The target was the addiction module toxin RelE from Planctomycetota, or possibly one domain of it.

Target sequence: MAYRVEIDRQALKVMAGLPNKIQRQIAERIDSLADDPFPPDAEQIKGQVDIRRIRSGDYRIAYTIRKNILCVLVLRIGDRKDFYRYFDR

The binder was a nanobody (VHH), numbered here sequentially along its chain.

Starting sequence: DVQLVESGGGLVQAGGSLRLSCAASGFTFSDYYMYWGRQAPGKGREWVSGINKKGVTVAYASSVKGRFTISRDNAKNTLYLQMNNLKPEDTALYYCVKLDDDRGTFVGLGLSGGYWGQGTQVTVSS

The two are predicted to dock like this:
């Protein structure tokens, strides 16, 4: 069962500013969420309801899952250092 | 030879809908991310939407989010753009775009470096 994945405009803006190789690596990780939104490295962000994150190198990708409509929404992308400034971690 | 042939444009009143199609040939369509771009009179090229190889991951420019829906049919080598609630500012020549390197990403900083079709004109009257 495949999920539809949509990327929020804030995440797109960060992604667009990254070097092409990094964009492709992140895109590959995001694409994989359509087949499995619960990969082994997915962790819930502390203090955030239903927001998970996965890794791509030094970058983190935050997303939420709307199971009832089979949709993954990618909310934020950031370097490990910058990423956690927006959350309690 | 790569060919991208857009169709489905036309004149429509504000609030109306159009469905654009892009027939692709000359490459393995399912191996590539695909994009819609547009160019309004007197403006530069604007990325509108992108879709991954399988058609399950999509992204939209903020100006069209919630109104436009990108999709693809890999069996028919065809890319689609459903445009609803059209506004006069959507008036543009709409292009199907294929990037030429590494099978793309969702957001193409290098859309100017890819293959663009001839475009299909969309005109939205107020």

The site combined a target strand (R4 to I7), its flanking loop residues, and a helical surface where nonpolar L12, M15, A27 and I30 lay among polar Q23, R24, D31 and D35. All structures and binding outcomes were computed, and none was checked by experiment. Every mutation was made in the binder, on the running best, which was initially the starting design.

## Candidate 1: positions 54, 102, 106 and 107

K54→D in CDR2 accompanied D102→T, F106→Y and V107→I in CDR3. K54 and D102 had formed salt bridges with target D35 and R24. F106 had rested against target I7, A27 and I30, and V107 against L12 and A16.

The set was predicted to reduce affinity and was dropped. No reliable pose emerged, but removing the salt bridges and placing an acid near target D35 were plausible costs.

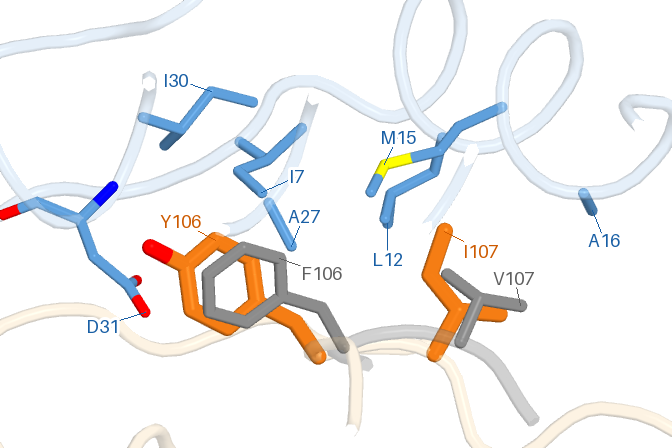
F106→Y and V107→I laid onto the earlier pose near target I7, L12, A16, A27 and I30, with old side chains gray, new ones orange and target residues blue. These views use one predicted model apiece and draw its polar contacts as dashes; some don't hold up in repeat predictions, and the text doesn't count them.

## Candidate 2: positions 58 and 102

V58→P was paired with D102→N. In CDR2, V58 had made backbone hydrogen bonds with target V5 and I7 and touched E6, while D102 had paired with target R24.

The mutations made the binder much worse in predicted binding and were discarded. Its placement was uncertain. Proline lacks an amide hydrogen and may have broken the backbone pairing, although the lost charge could also have mattered.

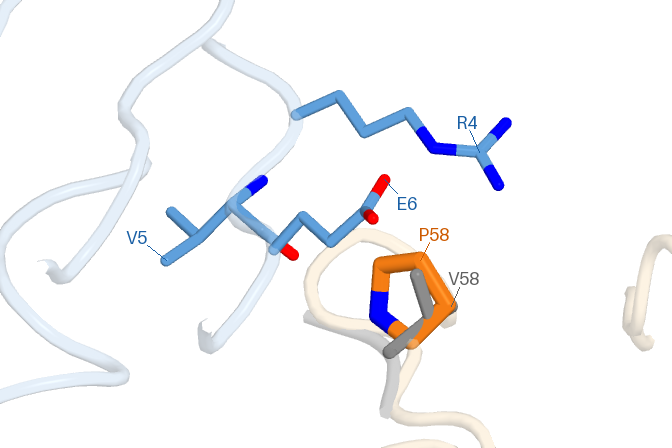
V58→P laid onto the earlier pose beside target R4, V5 and E6.

## Candidate 3: positions 54 and 57

K54→Y and T57→M both altered CDR2. K54 had paired with target D35, and T57 had touched target V5 while hydrogen bonding to D31.

The variant's modelled grip was far looser, and it was set aside. It had no dependable pose. Tyrosine cannot form the salt bridge and methionine lacks the hydroxyl, so either could have been responsible.

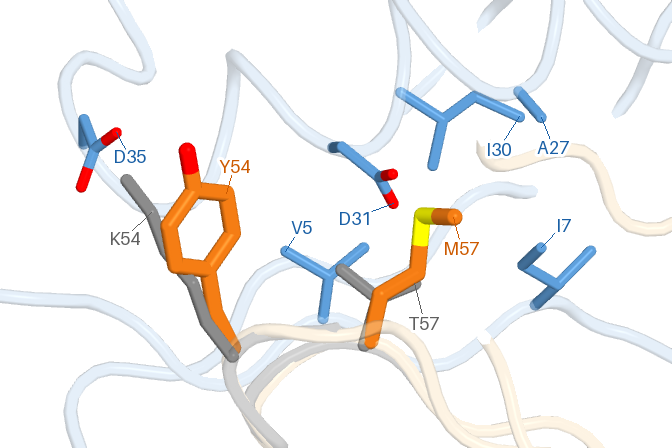
T57→M and K54→Y laid onto the earlier pose near target V5, I7, D31 and D35.

## Candidate 4: positions 57 and 102

T57→I and D102→Y replaced the threonine that met target V5 and D31 and the aspartate that met target R24.

The pair was computed to be affinity-reducing and was not kept. The model could not place it securely. Isoleucine keeps threonine's branching without its hydroxyl, suggesting that shape alone was insufficient, though the salt bridge was removed too.

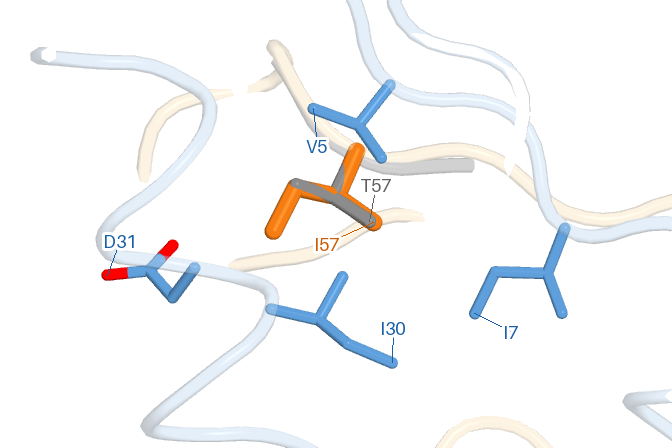
T57→I with target V5, I7, I30 and D31.

## Candidate 5: positions 56 and 109

V56→T in CDR2 came with L109→F in CDR3. V56 had paired its backbone with target V5 and leaned on A34, whereas L109 had only grazed target Q23.

The binder was predicted to bind better and became the running best. T56 kept valine's contacts, as suited its similar shape, and F109 found no lasting partner. The contacts did not explain the gain.

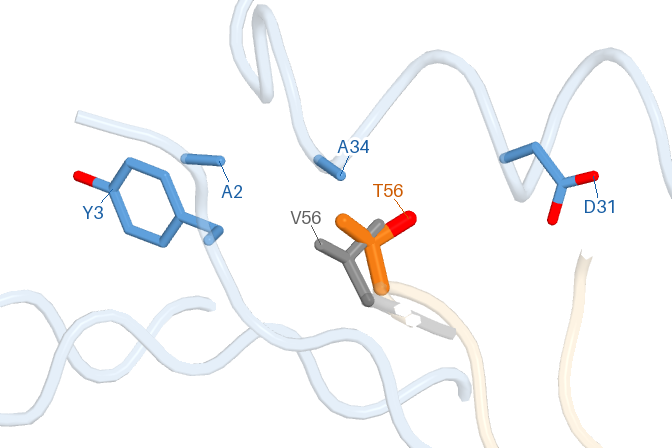
V56→T with target A2, Y3, D31 and A34.

## Candidate 6: positions 56 and 57

T56→L and T57→L changed adjacent residues. T56 had contacted target V5 and A34, and T57 had lain against target V5 and I7 while bonding to D31.

The predicted grip was much looser, so both threonines stayed. No trustworthy pose was obtained. The larger leucines may have crowded the strand pairing, and neither could offer D31 a hydroxyl.

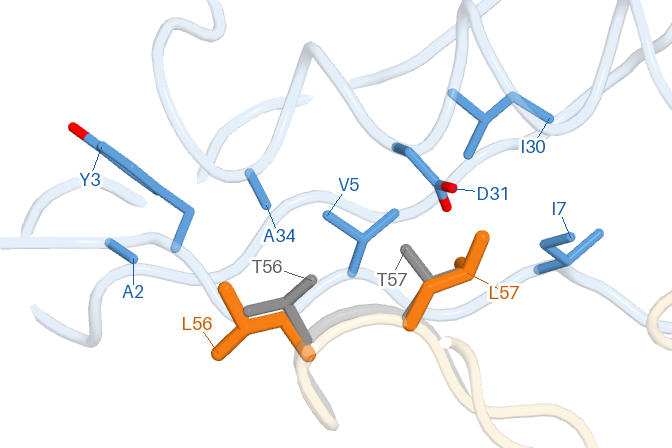
T56→L and T57→L near target Y3, V5, I7, D31 and A34.

## Candidate 7: positions 101 and 105

D101→G and T105→I both lay in CDR3. In the running best, D101 held the salt bridge to target R24, and T105 hydrogen bonded to target Q23.

The pair was predicted to be roughly affinity-neutral and was not adopted. G101 had no persistent contact, I105 brushed target I7, M15 and A27, and binder F106 gained target A16. Either the polar contacts contributed little or new packing offset their loss.

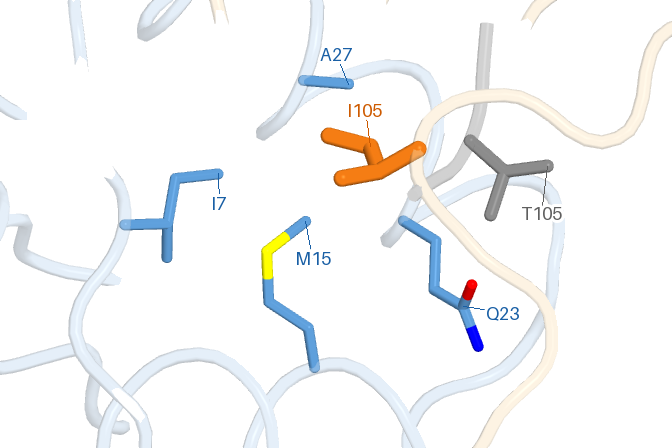
T105→I with target I7, M15, Q23 and A27.

## Candidate 8: positions 52 and 101

N52→Q and D101→E each lengthened a side chain by one carbon. N52, in CDR2, had nestled against target D31 and hydrogen bonded to it, while D101 had paired with target R24.

Modelled binding was far worse, and the candidate was dropped. Its pose was unresolved. Since D101 had just been replaced without net cost, an overlong Q52 was the likelier cause, though it was not tested alone.

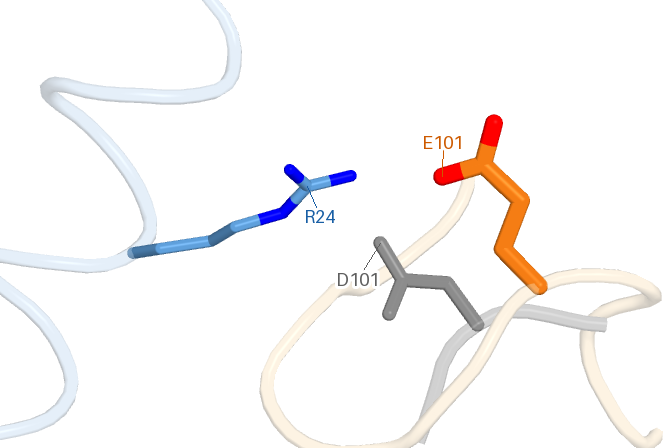
D101→E laid onto the earlier pose beside target R24.

## Candidate 9: positions 33, 101, 104 and 106

Y33→V in CDR1 joined D101→N, G104→K and F106→Y. Y33 had hydrogen bonded to target D31, and D101 had paired with R24. G104 had skimmed target R24 and A27, and F106 had rested on M15 and A27.

The computed grip was far looser, and nothing was retained. With no credible pose, the cause stayed open. Valine could not replace tyrosine's hydrogen bond, and lysine may have been repelled by target R24.

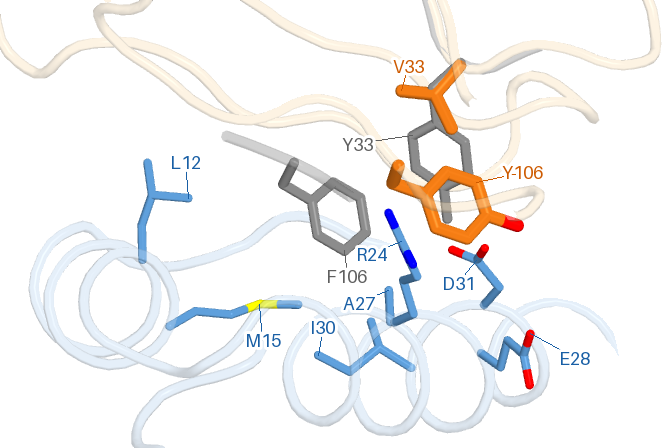
F106→Y and Y33→V laid onto the earlier pose near target M15, A27, I30 and D31.

## Candidate 10: positions 99, 102, 106 and 112

L99→A, D102→R, F106→W and S112→V were all in CDR3. Of the old residues, only F106 consistently touched the target, at M15 and A27.

The set was predicted to enhance affinity and became the running best. W106 spread across target I7, L12, M15, A27 and I30 and hydrogen bonded to D31. The other new residues made no stable contact, while framework K65 gained a bond to the backbone of target I7. Tryptophan's broad ring and NH donor suited a nonpolar patch bordered by an acid, making it the likely, but not isolated, contributor.

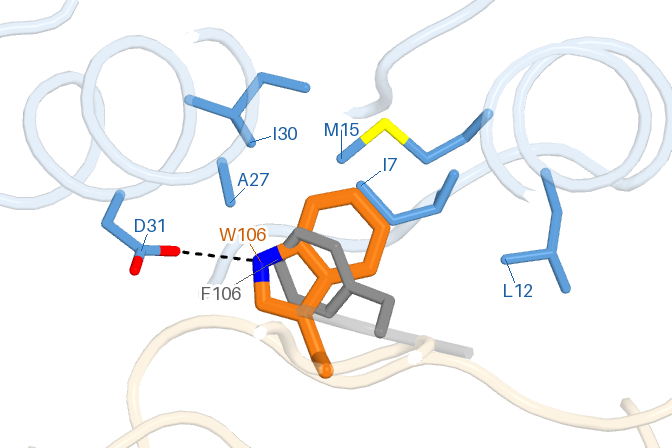
F106→W with target I7, L12, M15, A27, I30 and D31.

## Candidate 11: position 107

V107→G removed a CDR3 side chain that had lain against target L12, M15 and A16.

The mutation made the binder better in predicted binding and was carried forward. The backbone of G107 hydrogen bonded to target Q23, while binder V58 lost contact with target R4. Glycine's small size and flexibility may have let the loop settle more favorably.

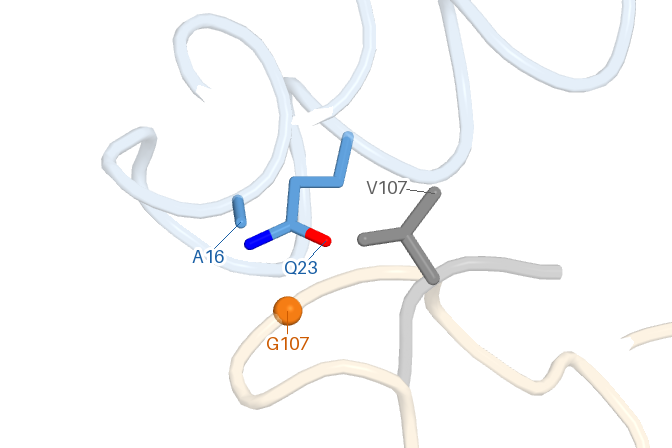
V107→G near target A16 and Q23, with the old binder laid onto the new pose.

## Candidate 12: position 56

T56→D replaced the residue that paired its backbone with target V5 and leaned on A34.

The variant's predicted grip was much looser, and threonine stayed. D56 preserved those contacts but brought a negative charge close to target D35. Repulsion was the likely cause, consistent with neutral valine and threonine both being accommodated here.

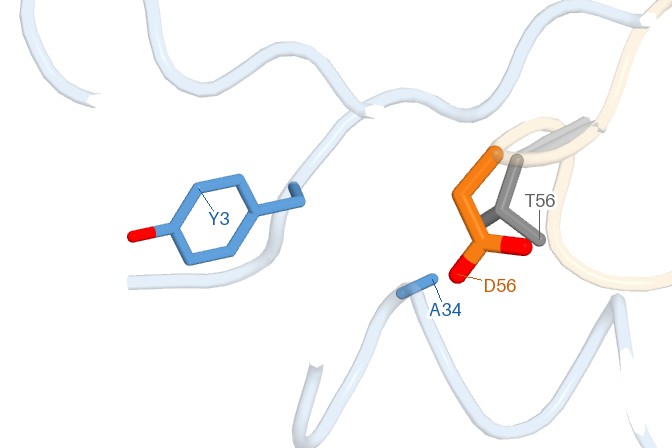
T56→D with target Y3 and A34.

## Candidate 13: positions 57, 59, 103 and 109

T57→L and A59→L in CDR2 accompanied R103→K and F109→L in CDR3. T57 had contacted target V5, I7 and D31. A59 and F109 had both touched target L12, and R103 had lain against target R24 despite their like charges.

The set was computed to be strongly affinity-reducing and was discarded. No convincing pose was found. Loss of the T57 hydroxyl was again a suspect, as was altered packing around target L12.

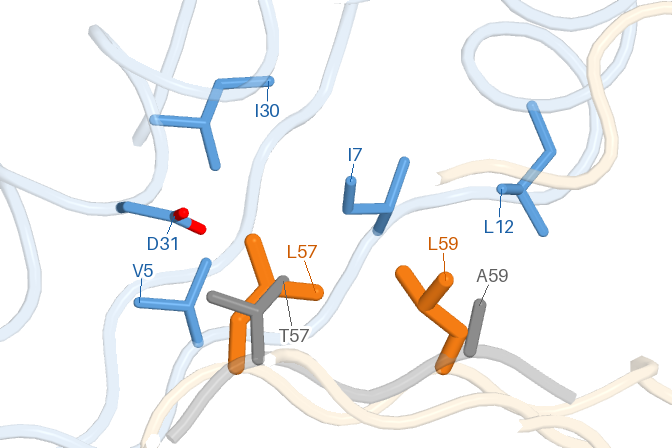
T57→L and A59→L with target V5, I7, L12, I30 and D31.

## Candidate 14: position 108

G108→D added an acid at a CDR3 position with no regular target contact.

The binder was predicted to bind about as before, and the running best stood. D108 also stayed clear of the target. Binder V58 and the backbone of I70 gained contacts with target R4, while T105 lost its packing against target Q23, shifts that may have cancelled out.

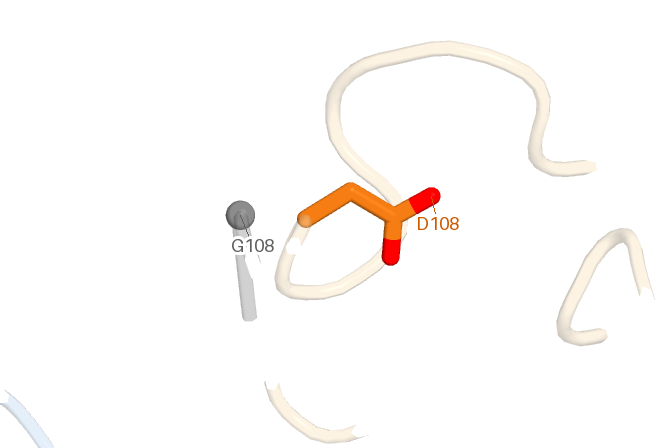
G108→D, with no target residue close enough to be drawn.

## Candidate 15: positions 110 and 112

G110→N and V112→D changed CDR3 residues that had no sustained contact with the target.

The modelled grip was tighter, and this became the running best. Neither new residue engaged the target steadily, although binder V58 regained target R4. An indirect effect on the loop was possible, but the contacts gave no clear explanation.

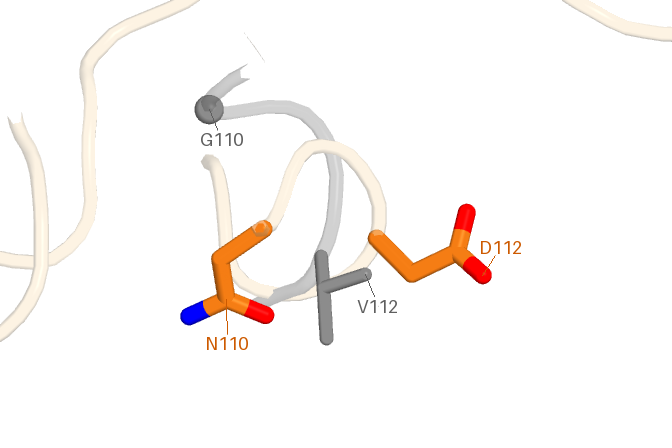
G110→N and V112→D, with the old binder laid onto the new pose and no target residue close enough to be drawn.

## Candidate 16: positions 57 and 104

T57→N was combined with G104→E. T57 had contacted target V5, I7 and D31, and the backbone of G104 had hydrogen bonded to target R24.

The pair was predicted to reduce affinity sharply and was dropped. N57 kept the bond to D31 but lost the nonpolar contacts, and E104 only grazed R24. The pose shifted, separating binder V58 from target E6, and A59 and K65 from target I7. Threonine's methyl group, glycine's compactness, or both may have been needed.

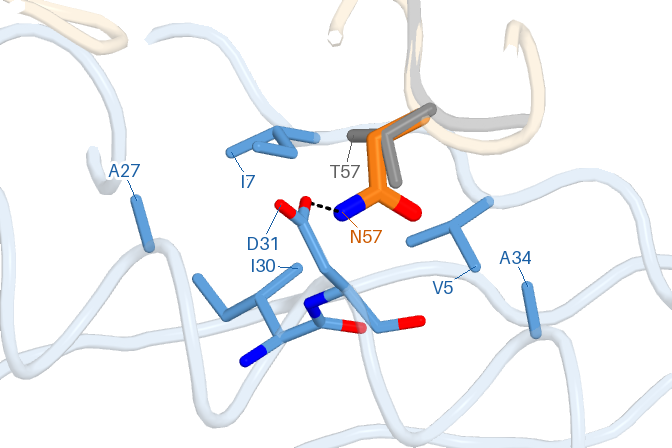
T57→N near target V5, I7, I30 and D31.

## What the predictions favored

Candidate 15 was the best overall, with a confidently modelled interface and far better predicted binding than the start. It carried V56→T, L99→A, D102→R, F106→W, V107→G, L109→F, G110→N and S112→D.

Final sequence: DVQLVESGGGLVQAGGSLRLSCAASGFTFSDYYMYWGRQAPGKGREWVSGINKKGTTVAYASSVKGRFTISRDNAKNTLYLQMNNLKPEDTALYYCVKADDRRGTWGGFNLDGGYWGQGTQVTVSS

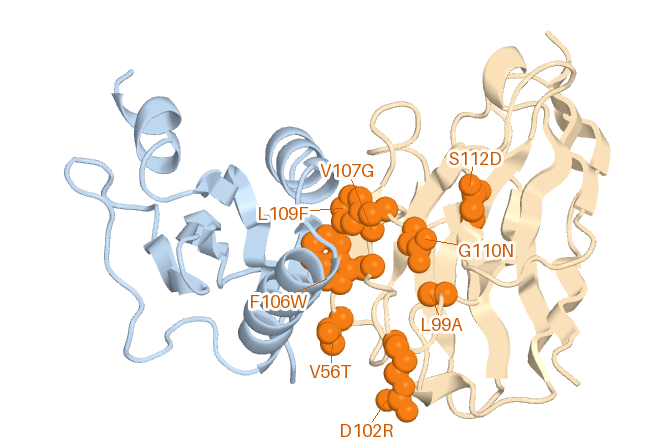
The final complex, with the target pale blue, the binder pale orange and side chains differing from the start as orange spheres.

The predictions favored a CDR2 whose backbone paired with target V5 through positions 56 and 58, with a compact, uncharged side chain at 56. Target D31 was met by hydrogen-bonding side chains at binder Y33, N52, T57 and W106, and target D35 by the positive charge of K54. Threonine suited position 57, apparently by combining a hydroxyl with nonpolar packing, although its replacements always came with other mutations.

On the helical surface, the favored design placed large aromatics, W106 and F109, against target L12 and M15, with binder W47 and A59 also covering L12. Glycine was preferred to valine at 107. Target R24 was held by backbone hydrogen bonds from binder R102 and G104, with no salt bridge.

The clearest thing to avoid was an acid at 56, near target D35. With less certainty, because the mutations were combined, the predictions also disfavored proline at 58, replacing Y33, N52, K54 or T57, tyrosine at 106, and long charged side chains at 104.